Substitutions in a minibinder against a Caulobacter DUF6950 protein

The target is a DUF6950 domain-containing protein from Caulobacter, possibly a single domain of it: MIHPLDLRVQVAEATRAAFEGHAFAWGHYDCVRLAAFAALGMGYAPRLLRGGFYRTALGARRAIRRTGFASLEAAIDDLGLPRLGWAYALPSDIVALPSGEDWPALGVVMDQNHVLAFSNVDGLCRIARPAPSDIKILWSAPPCLKQP

The starting minibinder is: QSKIVQLPVKLFLLLLKLGVLEDKLDDDDDDEVKKKIKKVKKEIRDAAKELRDERKKQGFEGYADTNYNAYLEVIQ

Every structure here is a model, and every verdict on binding is a prediction from the modeled interface, not a measurement.

1. What does p.Asp26Glu do to the starting design, our first parent? Binder Asp26, in helix 1, has no steady target contact. Result: the mutant is a much poorer predicted binder. Glu26 forms a salt bridge with target Arg55, but contacts with target Gln10, Ala18 and Pro148 disappear elsewhere, which may outweigh it.

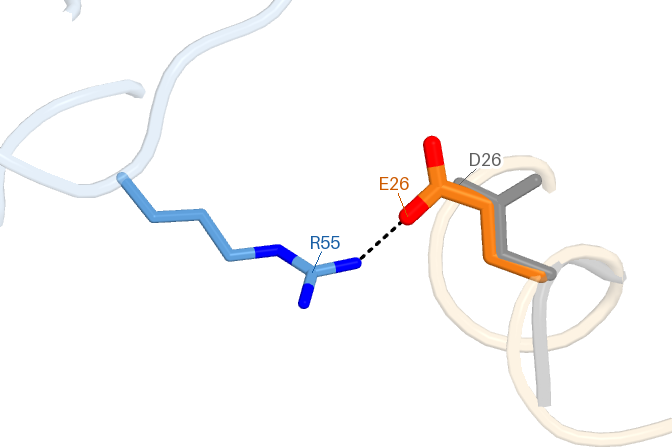
p.Asp26Glu by target Arg55, with the old binder laid onto the new pose (old side chain gray, new orange, target residues blue). Each close-up shows one of several predicted models, with close polar atoms joined by dashes; the discussion ignores those that don't recur across predictions.

2. How does p.Val74Thr fare in helix 3, where the valine rests against target Ala45 and Leu49? Result: it is a poorer predicted binder. Thr74 meets target Pro46 and Arg50 instead. Threonine is similar in size, so its polar hydroxyl probably suits the nonpolar patch less well.

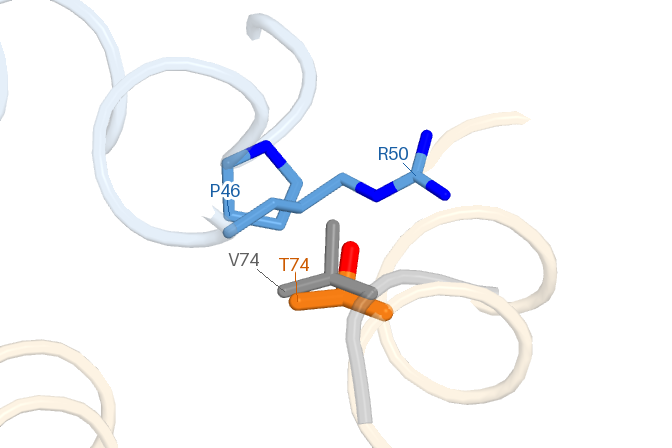
p.Val74Thr with target Pro46 and Arg50, the old binder laid onto the new pose.

3. What follows from p.Arg55Gln? The binder's Arg55, in helix 2, only grazes target Leu7, Gln10 and Gly41. Result: a much poorer predicted binder. Gln55 brushes target Gly43, and the binder shifts, pulling its Pro8 off target Ala14 and Phe37. Arginine's reach or charge may help set the pose.

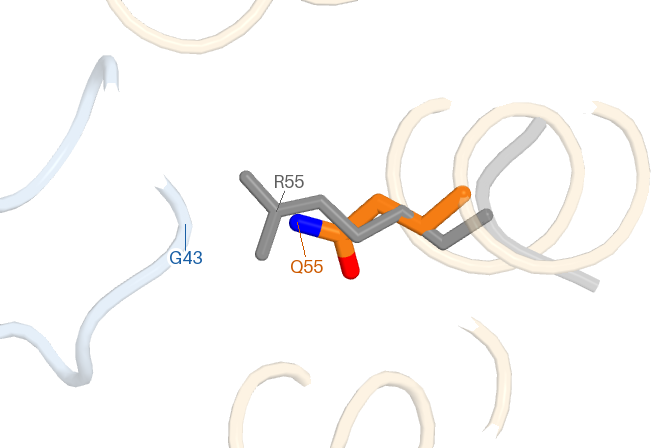
p.Arg55Gln with target Gly43, the old binder laid onto the new pose.

4. Does p.Asp23Glu matter, given that this helix 1 aspartate lies against target Phe53? Result: predicted binding is about the same. Glu23 keeps that contact and adds a salt bridge to target Arg55, perhaps too exposed to water to count for much.

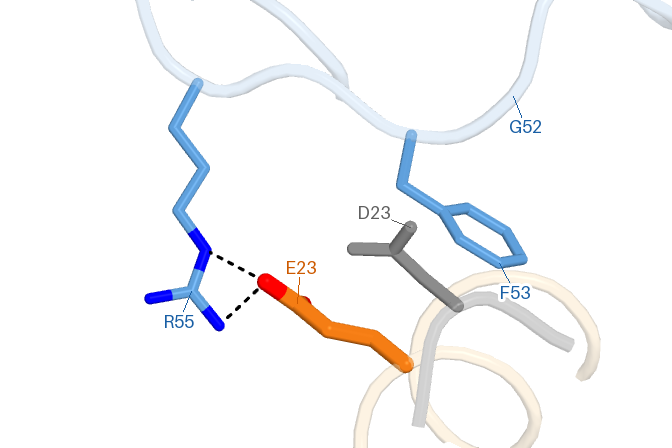
p.Asp23Glu with target Gly52, Phe53 and Arg55.

5. What about p.Leu15Glu, at a helix 1 leucine in light contact with target Leu40? Result: this is a much poorer predicted binder. Glu15 lies against target Leu49 in a shifted pose, and binder Ile4 and Pro8 lose their original partners. A charge is probably unwelcome beside these leucines.

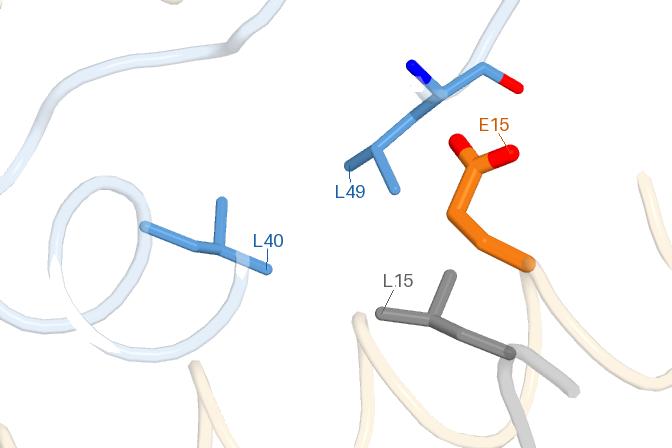
p.Leu15Glu with target Leu40 and Leu49.

6. What happens with p.Tyr63Leu in helix 3, where the ring leans on target Leu7? Result: the substitution makes a much poorer predicted binder. Leu63 settles against target Tyr44 and Cys144 as the whole binder moves. Being hydrophobic is apparently not enough here.

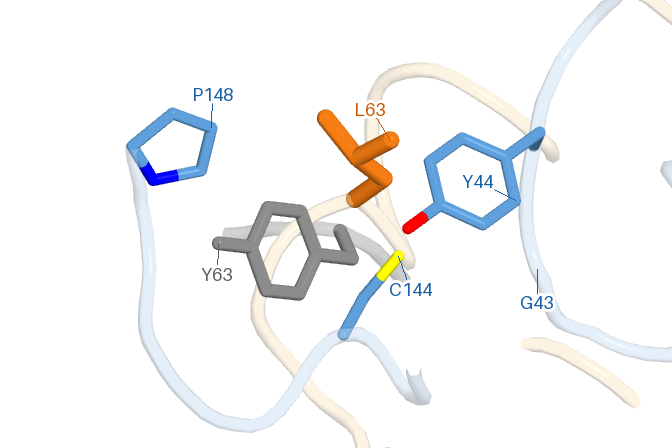
p.Tyr63Leu with target Gly43, Tyr44, Cys144 and Pro148, the old binder laid onto the new pose.

7. How does p.Val5Phe compare? The valine, early in helix 1, skims target Glu13, Ala14 and Ala17. Result: predicted binding is essentially unchanged. Phe5 packs against target Glu13 and Ala14, while binder Val9 loses target Ala17, possibly an even trade.

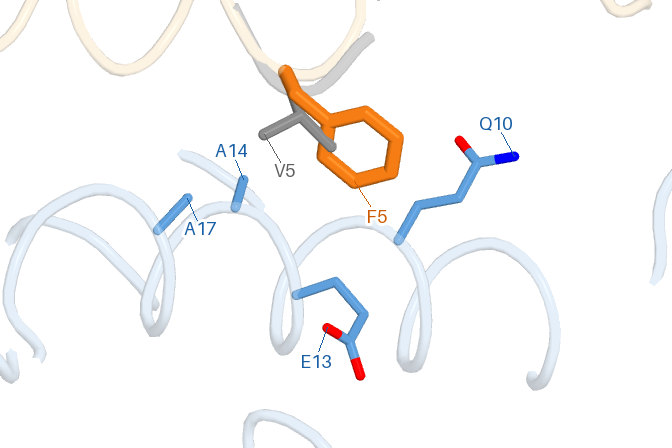
p.Val5Phe with target Gln10, Glu13, Ala14 and Ala17.

8. What does p.Arg55Glu do, reversing the charge of the binder residue that skirts target Leu7, Gln10 and Gly41? Result: the mutant is a much poorer predicted binder. No reliable pose emerges, so contacts cannot explain the result, though glutamate, like glutamine, lacks arginine's length and positive charge.

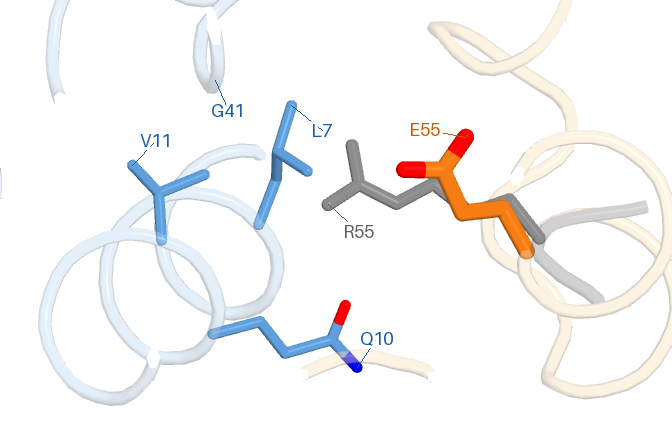
p.Arg55Glu laid onto the parent's pose, with target Leu7, Gln10, Val11 and Gly41.

9. What comes of p.Phe12Ile, in helix 1, where the ring sits against target Phe19, Tyr29 and Phe37? Result: it is a better predicted binder and becomes the parent. Ile12 keeps target Phe19 and Phe37 and adds Ala14 and Ala18. Binder Leu13 now reaches target Ala18, and binder Leu15 reaches Phe37, though binder Pro8 loses its contacts. The smaller, branched side chain may let the helix seat more snugly.

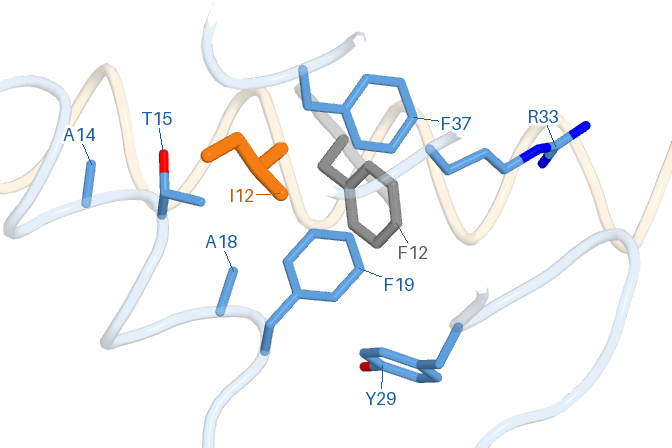
p.Phe12Ile with target Ala14, Thr15, Ala18, Phe19, Tyr29, Arg33 and Phe37.

10. Does p.Asn69His change anything? In the current parent, this helix 3 asparagine has no lasting target contact. Result: the mutant is neither a better nor a poorer predicted binder. His69 touches Pro148, the last residue of the target chain, probably too peripheral to matter.

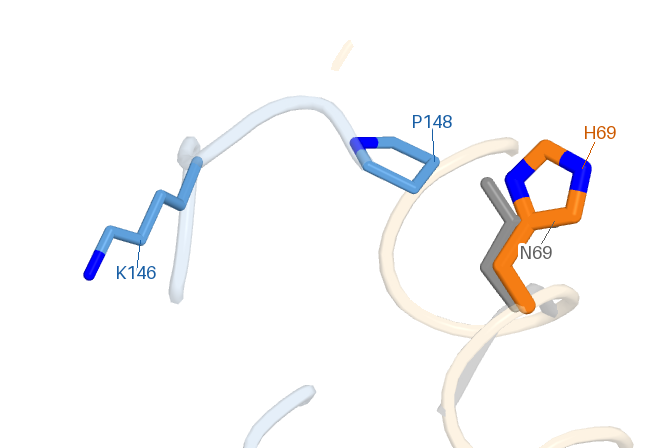
p.Asn69His with target Lys146 and Pro148.

11. How does p.Leu16Tyr play out in helix 1, where the leucine nestles among target His28, Tyr29 and Phe37? Result: a much poorer predicted binder. Tyr16 keeps target His28 but swaps the other rings for Phe53, and binder Ile12 loses target Ala14 and Ala18. Tyrosine seems to fit this recess badly, disturbing its neighbors.

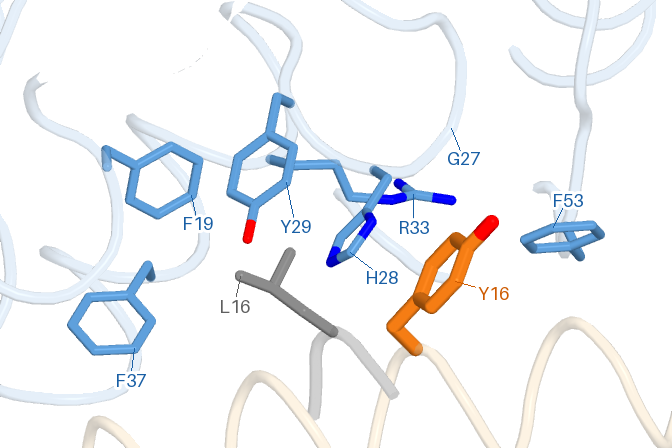
p.Leu16Tyr with target Phe19, Gly27, His28, Tyr29, Arg33, Phe37 and Phe53.

12. What is the effect of p.Gln58Phe? This helix 2 glutamine touches target Ile2 and makes a backbone-to-backbone hydrogen bond with target Met1. Result: predicted binding stays level. Phe58 still touches Ile2, without the hydrogen bond, suggesting that either side chain can cover this spot.

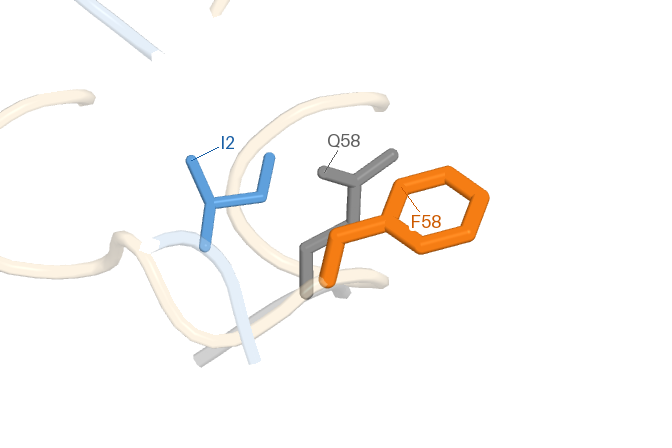
p.Gln58Phe with target Ile2.

13. And p.Asn67Met? The asparagine, in helix 3, hydrogen-bonds to the backbone of target Leu40 and rests on target Gly43. Result: the mutant is a better predicted binder and takes over as parent. Met67 only brushes target Leu40, Gly41 and Gly43, while binder Ala70 gains contact with Gly43. These contacts do not readily explain the gain, though methionine may be easier to shield from water than an amide.

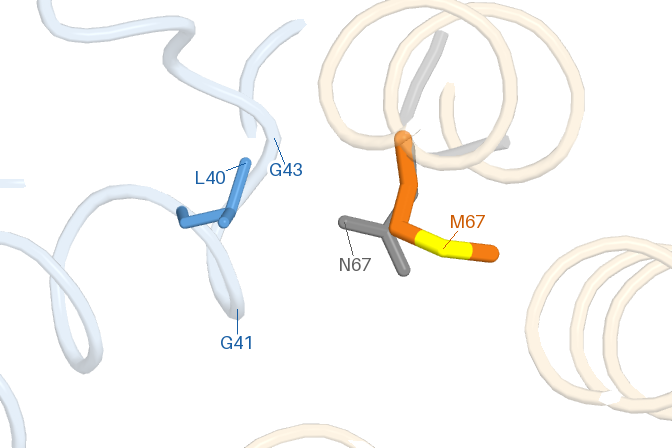
p.Asn67Met with target Leu40, Gly41 and Gly43.

14. What does removing a side chain with p.Asp23Gly do? In this parent, the aspartate touches target Phe53 and forms a salt bridge with target Arg55. Result: there is no real change in predicted binding. Gly23 scarcely reaches either, and binder Asp26 picks up Phe53. The salt bridge appears dispensable.

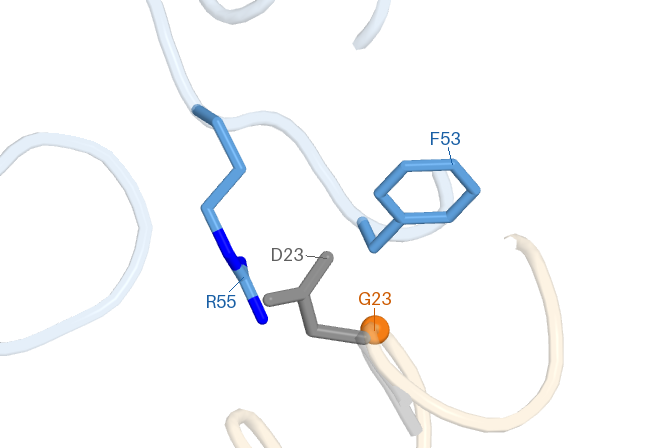
p.Asp23Gly with target Phe53 and Arg55.

15. Where does p.Tyr63Asn lead? The tyrosine now contacts target Leu7, Met42 and Pro143 and hydrogen-bonds to the backbone of target Gly41. Result: it gives a much poorer predicted binder. Asn63 touches only target Cys144, and the distant binder Ile12 loses target Ala18 and Phe19. Like leucine, asparagine probably cannot replace the ring's reach and hydroxyl.

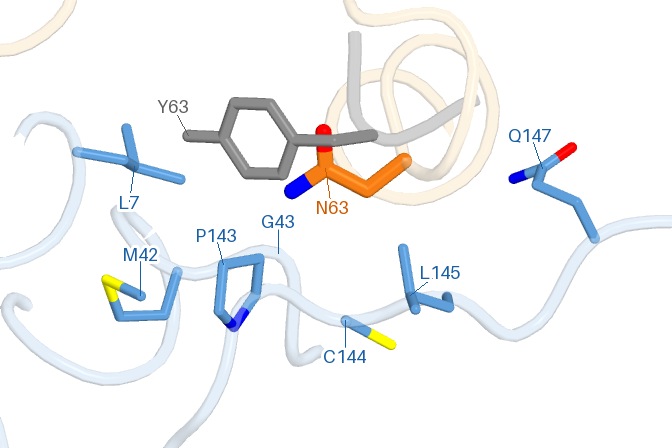
p.Tyr63Asn with target Leu7, Met42, Gly43, Pro143, Cys144, Leu145 and Gln147.

16. How does the binder respond to p.Leu16Gln, at the leucine held by target His28, Tyr29 and Phe37? Result: this mutant is a much poorer predicted binder. Gln16 leaves those rings for target Phe53, and binder Ile12 and Leu13 each lose contact area. Taken with tyrosine, this suggests the site prefers a compact, wholly nonpolar side chain.

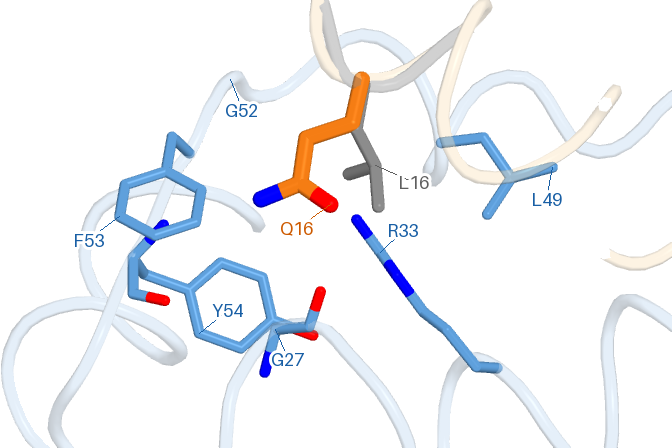
p.Leu16Gln with target Gly27, Arg33, Leu49, Gly52, Phe53 and Tyr54, the old binder laid onto the new pose.

17. What about p.Arg55Pro? The binder's arginine now lies against target Leu7 and hydrogen-bonds to target Gln10. Result: the mutant is a much poorer predicted binder, and the model finds no trustworthy pose. Proline may distort helix 2, but glutamine and glutamate also fared badly, so losing arginine is the likely common cause.

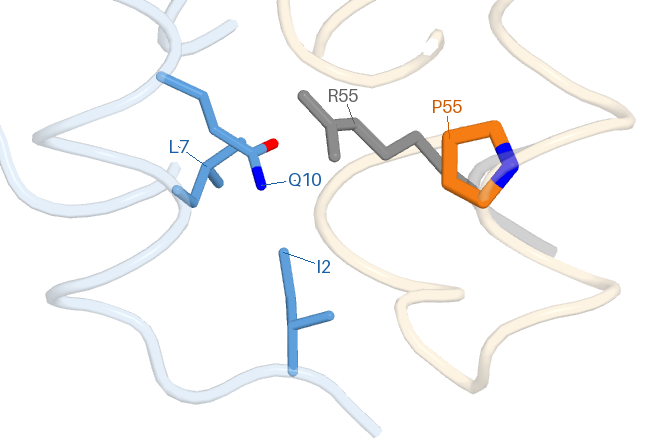
p.Arg55Pro laid onto the parent's pose, with target Ile2, Leu7 and Gln10.

18. What does p.Asp23Phe bring to the position that touches target Phe53 and pairs with target Arg55? Result: predicted binding is much as before. Phe23 packs against both, while binder Asp27 loses its salt bridge to target Arg55. As with glutamate and glycine, the side chain here seems to matter little.

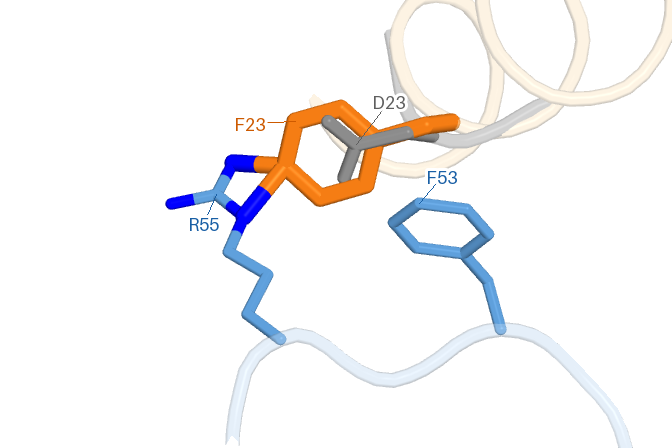
p.Asp23Phe with target Phe53 and Arg55.

The best design carries p.Phe12Ile/p.Asn67Met. It is a better predicted binder than the starting design, and its interface is modeled with confidence.

Its sequence is: QSKIVQLPVKLILLLLKLGVLEDKLDDDDDDEVKKKIKKVKKEIRDAAKELRDERKKQGFEGYADTMYNAYLEVIQ

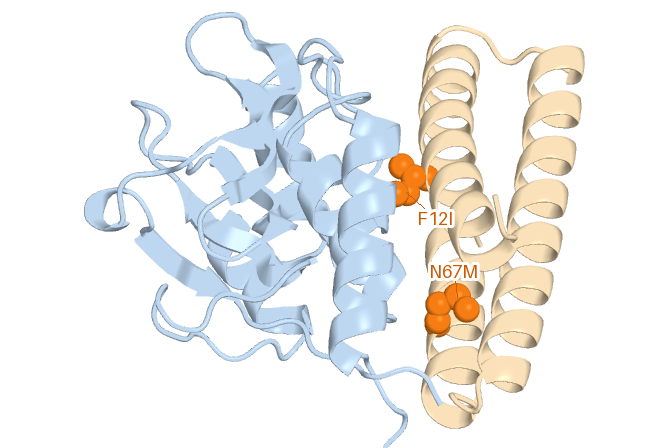
The final complex, with the target pale blue, the binder pale orange and the side chains that differ from the start as orange spheres.

What does this target want? Along binder helix 1, the predictions favor aliphatic side chains: isoleucine at 12 against target Ala14, Thr15, Ala18, Phe19 and Phe37, leucine at 15 against Phe37, and leucine at 16 among His28, Tyr29 and Phe37. In helix 2, they favor arginine at 55, beside target Leu7 and Gln10. In helix 3, they favor tyrosine at 63, spanning target Leu7, Met42 and Pro143, methionine over asparagine at 67, and valine at 74 against target Leu40, Ala45 and Leu49.

Binder positions 5, 23, 58 and 69 tolerate the substitutions tried, without predicted gain. The predictions argue against a charge at 15, a bulky or polar residue at 16, a hydroxyl at 74, and replacing binder Arg55 or Tyr63. Extra salt bridges to the target's Arg55 bring no predicted benefit, and the one made by glutamate at binder position 26 comes with a large loss.